Client: How does a small binder grip a mostly helical surface where greasy side chains lie among charges of both signs? The target is a bacterial 5'-deoxynucleotidase, and the binder is a 65-residue miniprotein.

Target: MTGQVADLLFEAKFLKEIPRSGFQFLGAGKESVAEHSFMTVFIAFVLSTMEPEIDARKLVAMCIVHDLPESRIGDLNNVQKAYVKANETRALEDLGGTSSLKAGIAGLLSEFNAGTSAEARLAKDADQLGLILELKDLIDKGYAPAHKWLPYVLDRLQTGSGRQIADEILATERDRWWMKNYLDSPESSL

Starting binder: SFYLTREETREAGTKAEWLRARLRKALEQPGISPEVRRQIEAALADPSDDEEELSAALRAYFFSQ

Computed backbone of the complex, before any changes:
Amino acid sequence: MTGQVADLLFEAKFLKEIPRSGFQFLGAGKESVAEHSFMTVFIAFVLSTMEPEIDARKLVAMCIVHDLPESRIGDLNNVQKAYVKANETRALEDLGGTSSLKAGIAGLLSEFNAGTSAEARLAKDADQLGLILELKDLIDKGYAPAHKWLPYVLDRLQTGSGRQIADEILATERDRWWMKNYLDSPESSL
Amino acid sequence: SFYLTREETREAGTKAEWLRARLRKALEQPGISPEVRRQIEAALADPSDDEEELSAALRAYFFSQ
């Protein structure tokens, strides 16, 4: 079928238009599903360098596709989930792509959702670390309500590597990576 | 500081150990309310490694901030 892969690519592209839920309740911040997915994949790459025994290719691929069904379903918040039951099985069946590509995506999503493999546990942590990074950014900007969310997200972390990265995020000022250039200058000024 | 060092994180091999380490750091922070302090101290004194008790104490700390 001509265009099967292109249909999938346009569907994935649409994740740029899907807002992440949760920020509505937090009262600050915003993020698309596509932006979230990039950060999740990047954090998963970092975690893979700390975990030499895992299948890094599978970990990264799992993170790439973990929210793909949200192109059709959206990112339902916890209040909506009490009234709306998403048909994720049908969303996966209706994905574009070749039969082989669709089967691969379904297998990755099944493993991610089960959450029991070493790779799936790291992928779940990468997902939560993305939110922890957003919360820390808000805290450093002075948004006190983000403090209330942190313990719940921290409690979801499943791996030692995930907890180590969380601790590092929390110990680091959001602007240190570029602000240190002024601190190392003979004439520190902003 | 509330934050764990890299070595402290590495030494906390379980979730319970990690939660205990964070709770000990919370006790070091200024301005902790007497009620939250007592809850943290009670959780740390319980040898059972009850992750929900430890997590609840950490939530109480963050809510008081």

Consultant: It has to cover nonpolar surface while leaving charged groups either a partner or access to water. Every structure and binding verdict here is a prediction, not a measurement.

Client: Were the binder to carry p.Arg59Phe/p.Phe63Ile in helix 3, how would it fare?

Consultant: Likely worse than the start. A charge gives way to a ring, and a ring to a branched chain. Neither design has a reliable placement on the target, so contacts cannot explain the result.

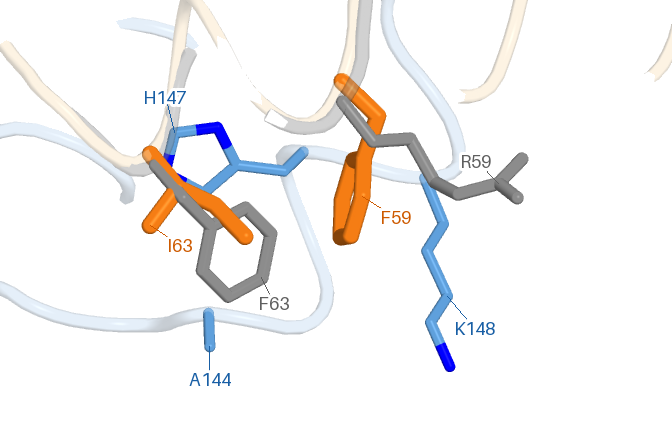
Binder p.Arg59Phe/p.Phe63Ile near target Ala144, His147 and Lys148, with the old binder overlaid on the new pose, old side chains gray, new ones orange and target residues blue. Only one of the repeated predictions is pictured each time, with dashes for its possible hydrogen bonds; a bond that most other predictions lack is treated as absent in the text.

Client: Is p.Ser55Lys, in helix 3, a gain or a loss?

Consultant: A predicted loss. A short hydroxyl becomes a long, positive side chain, but the binding arrangement stays uncertain, and so does the cause.

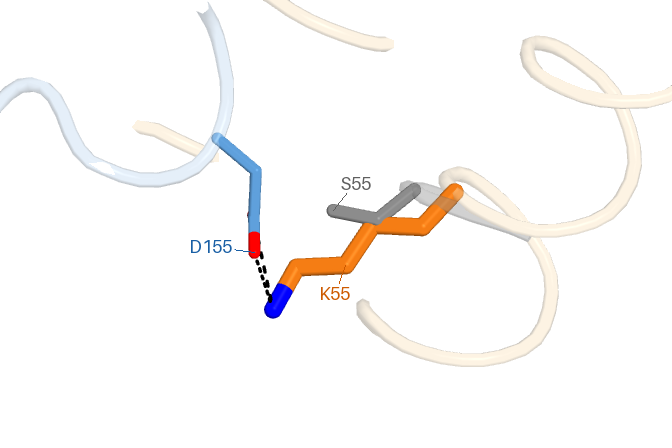
Binder p.Ser55Lys beside target Asp155.

Client: Give me a call on p.Gly13Tyr in helix 1: keep, cut or indifferent?

Consultant: Cut; predicted binding worsens. Adding a bulky ring yields no trustworthy complex to interpret. The starting binder stands.

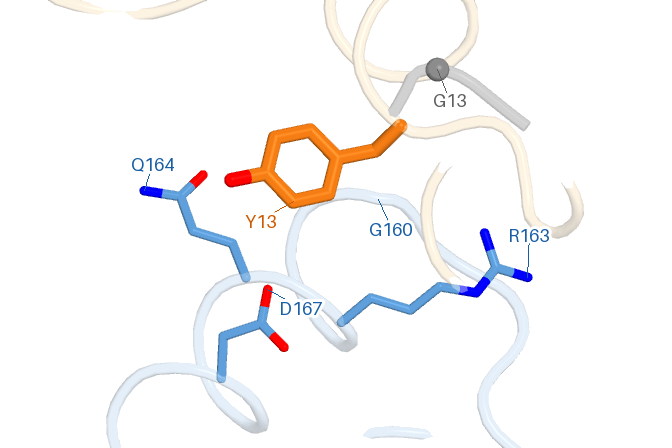
Binder p.Gly13Tyr near target Gly160, Arg163, Gln164 and Asp167.

Client: How would p.Tyr3Gln, in the opening loop, fare?

Consultant: Likely better, making it the best design so far. The binder now has a credible placement, yet its Gln3 makes no consistent contact with the target, so the benefit may be indirect.

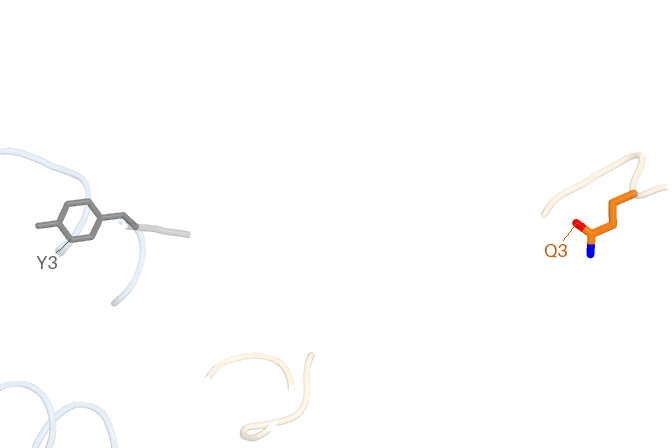
Binder p.Tyr3Gln, with the old binder overlaid on the new pose and no target residue close enough to draw.

Client: Building on that, is p.Gly13Lys/p.Phe62Tyr a gain or a loss?

Consultant: A loss, by prediction. Beforehand, binder Gly13 grazes target Arg163, and binder Phe62 in helix 3 rests against target Leu150, Pro151 and Leu154, a nonpolar patch suited to a ring. The mutant has no dependable placement, and neither substitution can be blamed alone.

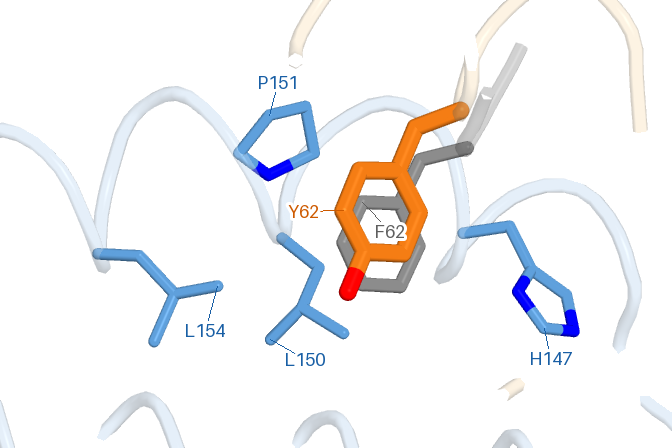
Binder p.Phe62Tyr near target His147, Leu150, Pro151 and Leu154.

Client: Your call on p.Glu11Arg/p.Phe62Tyr?

Consultant: Cut; modelled binding worsens sharply. Binder Glu11, in helix 1, has no stable target contact to lose, while the ring at 62 gains a hydroxyl beside the nonpolar patch. The placement becomes uncertain, leaving the drop unexplained.

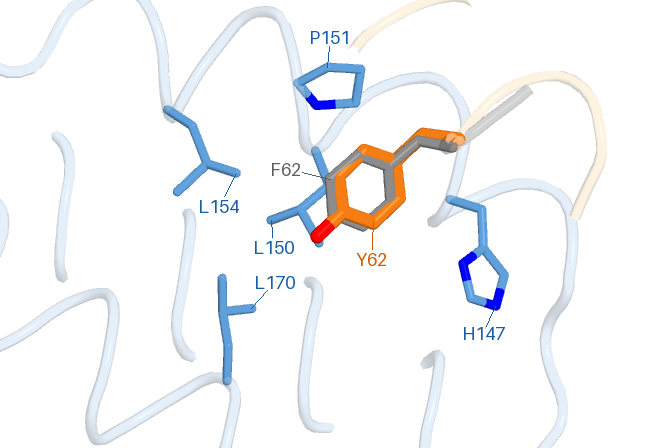
Binder p.Phe62Tyr near target His147, Leu150, Pro151, Leu154 and Leu170.

Client: How would p.Glu11Arg/p.Ser55Lys compare with the best design so far?

Consultant: Likely far worse. Binder Ser55 hydrogen-bonds to target Asp155 before the change. Lysine could in principle pair with that acid, but this mutant cannot be placed with confidence.

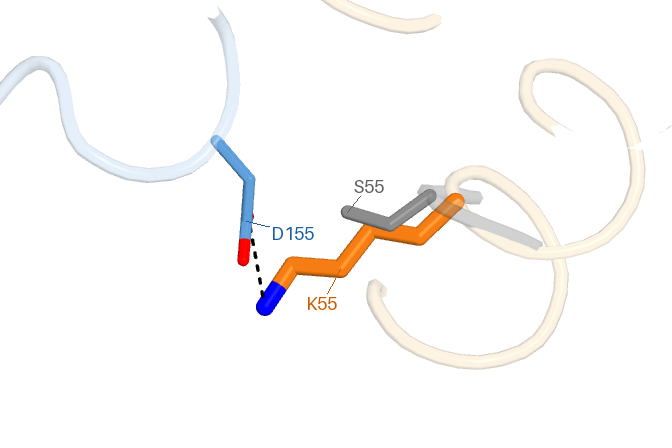
Binder p.Ser55Lys beside target Asp155.

Client: Is p.Thr14Glu/p.Ser55Lys/p.Phe62Tyr a gain or a loss?

Consultant: A predicted gain, and all three carry forward. Binder Lys55 replaces the hydrogen bond to target Asp155 with packing and a salt bridge. Binder Tyr62 keeps the nonpolar patch and also reaches target His147. In helix 1, binder Glu14 loses threonine's faint touch on target Arg163.

Elsewhere, binder Glu11 pairs with target Arg121, though binder Lys15 and Glu51 approach like charges, target Arg163 and Asp155 respectively. The substitutions at 55 and 62 also occur in losing mutants, so context seems to matter, and none of the three earns sole credit.

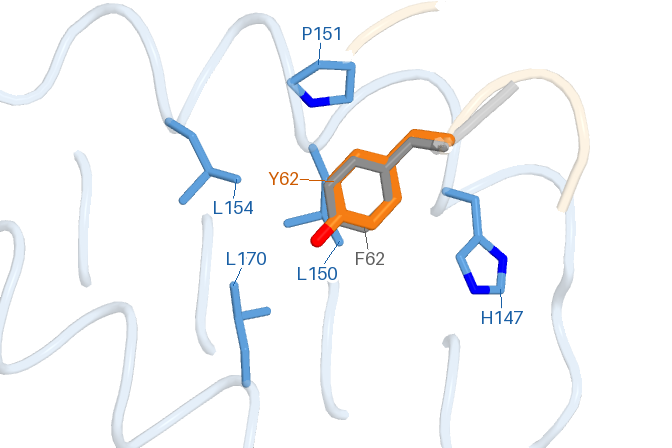
Binder p.Phe62Tyr among target His147, Leu150, Pro151, Leu154 and Leu170.

Client: Keep, cut or indifferent on p.Lys55Gly/p.Tyr62Arg/p.Phe63Leu?

Consultant: Cut; expected binding falls steeply. This removes the lysine paired with target Asp155, the ring on the nonpolar patch, and the ring lying against target Lys148 and Tyr152. No convincing placement remains, plausibly because helix 3 loses several supports together.

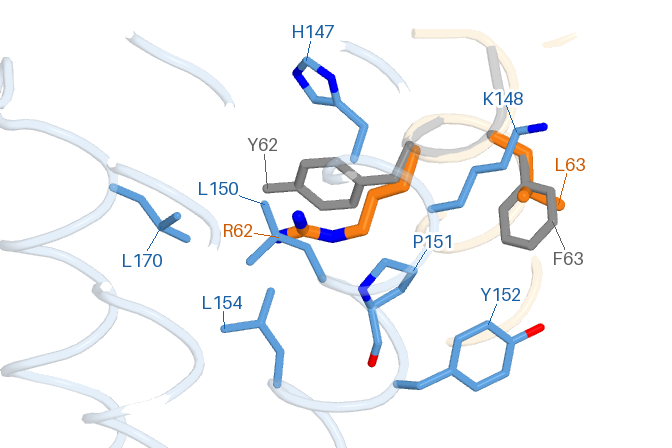
Binder p.Tyr62Arg/p.Phe63Leu overlaid on the earlier pose, near target Lys148, Leu150, Pro151, Tyr152 and Leu154.

Client: Were the binder to carry p.Phe2Tyr/p.Glu11Arg, how would it fare?

Consultant: Likely better, and both carry forward. Binder loop position 2 has no steady hold on the target with either ring. Binder Arg11 trades a salt bridge with target Arg121 for packing against it, despite their like charges. Binder Trp18 gains contact with target Leu157, while binder Tyr62 leaves target His147. Arginines can stack, but these mixed changes don't clearly explain the gain.

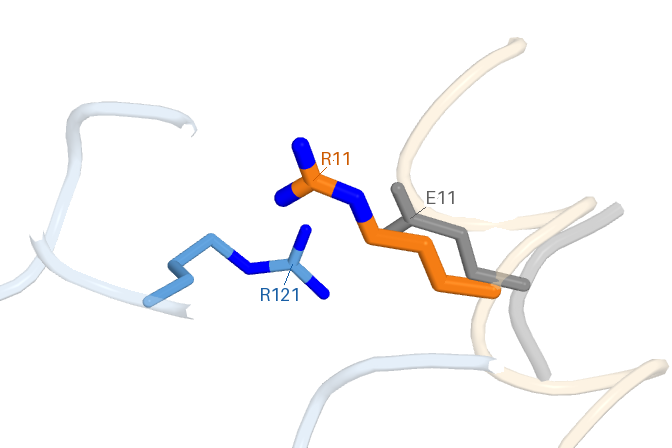
Binder p.Glu11Arg beside target Arg121.

Client: Is p.Lys55Gly/p.Arg59Glu a gain or a loss, in your view?

Consultant: A large predicted loss. Binder Gly55 lets go of target Asp155, and binder Trp18 loses target Leu157. Binder Glu59 still lies against target Pro151 and Tyr152, as arginine does, and even adds a hydrogen bond to that tyrosine. The lost contacts, or glycine's tendency to loosen helices, may outweigh it.

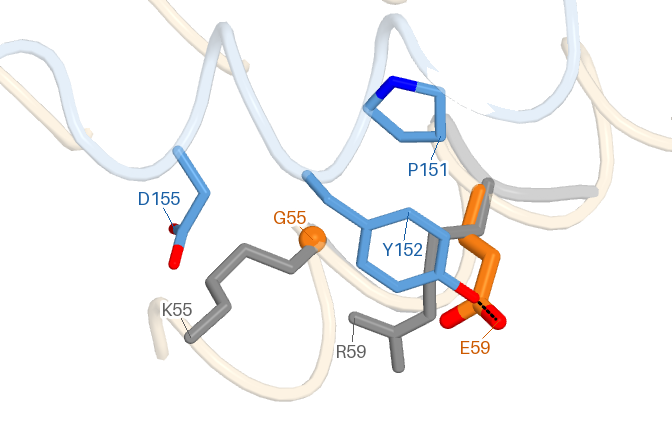
Binder p.Lys55Gly/p.Arg59Glu near target Pro151, Tyr152 and Asp155.

Client: Your call on p.Arg59Met/p.Tyr62Thr/p.Gln65Met?

Consultant: Cut; computed binding is much weaker. Binder Met59 preserves the packing on target Pro151 and Tyr152, but binder Thr62 reaches only that proline, giving up target Leu150 and Leu154. At the binder's tail, Met65 only brushes target His147, where glutamine packs. Uncovering the leucines is a plausible cause, though not an isolated one.

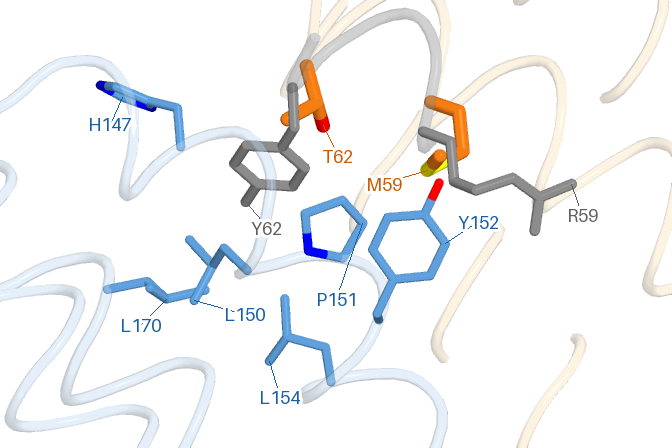
Binder p.Arg59Met/p.Tyr62Thr near target Leu150, Pro151, Tyr152 and Leu154.

Client: How would p.Arg11Asp/p.Trp18Glu, both in helix 1, fare?

Consultant: Likely far worse, with no reliable placement. Binder Trp18 spreads over target Leu154, Leu157, Arg163 and Asp167, and hydrogen-bonds to that aspartate. Glutamate would put an acid near an acid and give up the broad ring. That may overwhelm any attraction between binder Asp11 and target Arg121.

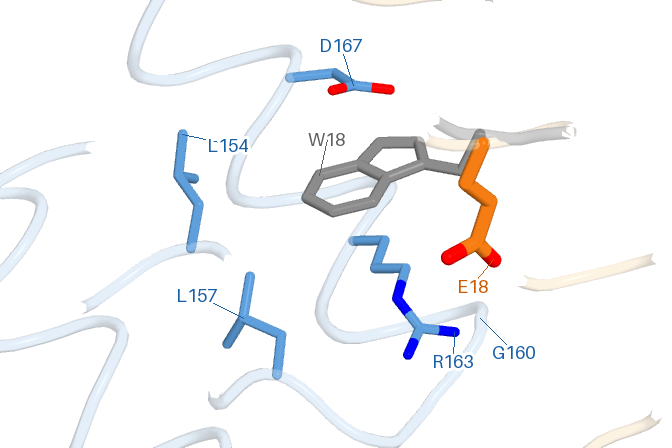
Binder p.Trp18Glu overlaid on the earlier pose, near target Leu154, Leu157, Arg163 and Asp167.

Client: Is p.Arg22Ile/p.Lys55Tyr a gain or a loss?

Consultant: A heavy loss, as modelled. Binder Arg22 in helix 1 forms a salt bridge with target Asp167, as binder Lys55 does with target Asp155. Neutral replacements can make neither bridge, which may be why the placement becomes uncertain.

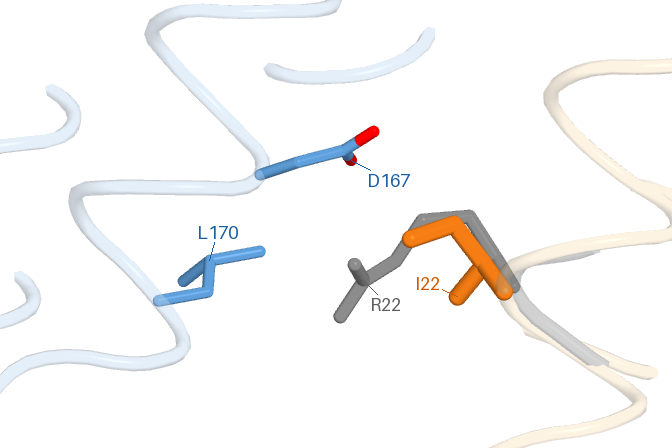
Binder p.Arg22Ile overlaid on the earlier pose, near target Asp167 and Leu170.

Client: Keep, cut or indifferent on p.Phe63Asp?

Consultant: Cut; predicted binding worsens greatly, and no dependable complex remains. Binder Phe63 rests against target Lys148 and Tyr152. An acid might look like a partner for that lysine, but this lone substitution suggests that nonpolar bulk matters more here.

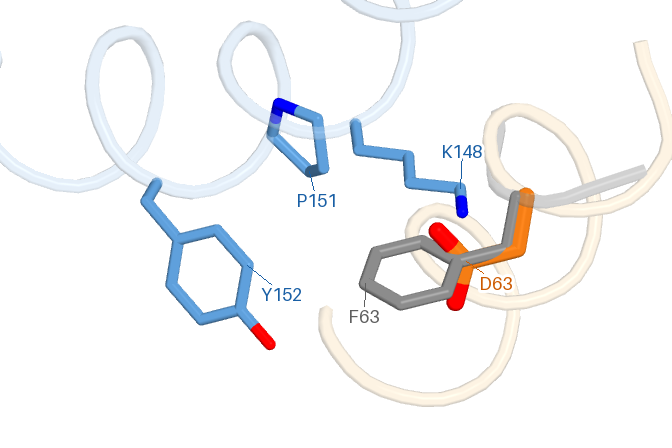
Binder p.Phe63Asp overlaid on the earlier pose, near target Lys148, Pro151 and Tyr152.

Client: How would p.Lys55Ser fare?

Consultant: Likely on par, so lysine stays. Binder Ser55 hydrogen-bonds to target Asp155 in place of the salt bridge, and binder Lys15 now packs against that acid. The like-charge encounters of binder Lys15 and Glu51 also disappear, perhaps balancing the exchange.

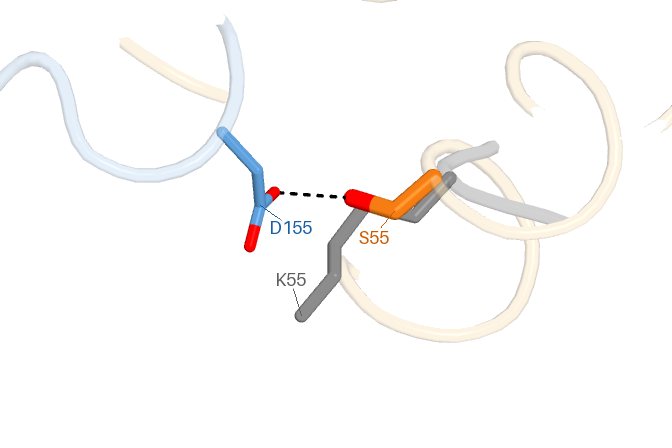
Binder p.Lys55Ser beside target Asp155.

Client: Which design comes out best overall?

Consultant: The one carrying p.Phe2Tyr/p.Tyr3Gln/p.Glu11Arg/p.Thr14Glu/p.Ser55Lys/p.Phe62Tyr. It is predicted to bind far better than the start, with a confidently modelled interface.

Its sequence: SYQLTREETRRAGEKAEWLRARLRKALEQPGISPEVRRQIEAALADPSDDEEELKAALRAYYFSQ

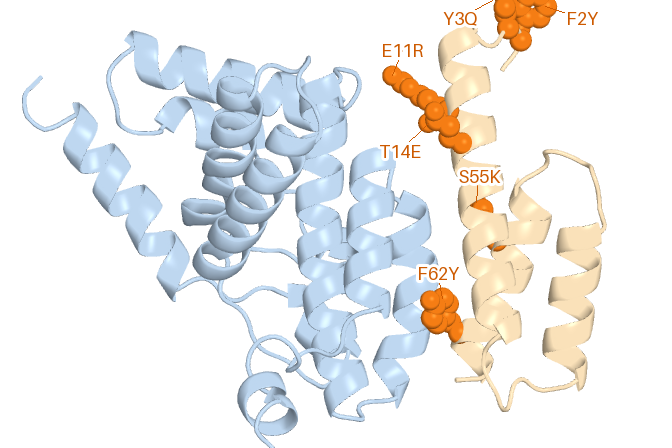
The final complex, with the target pale blue, the binder pale orange and side chains that differ from the start as orange spheres.

Client: So what does this target want from a binder?

Consultant: The predictions favor aromatic packing bordered by polar partners for the target's acids. Binder Trp18 covers target Leu154 and Leu157, binder Tyr62 covers target Leu150, Pro151 and Leu154, and binder Phe63 meets target Lys148 and Tyr152, with the long side chain of binder Arg59 alongside. Target Asp167 pairs with binder Arg22, while target Asp155 accepts either lysine or serine at binder position 55. Glutamine at binder position 3 is favored over tyrosine despite making no steady contact.

They disfavor an acid at binder position 63, and combinations that swap the interface rings for small or charged residues, put glycine at 55, or remove both salt bridges to the aspartates. Binder Arg11, Lys55 and Tyr62 each appear in both gains and losses, so they are best judged together with the substitutions that accompany them.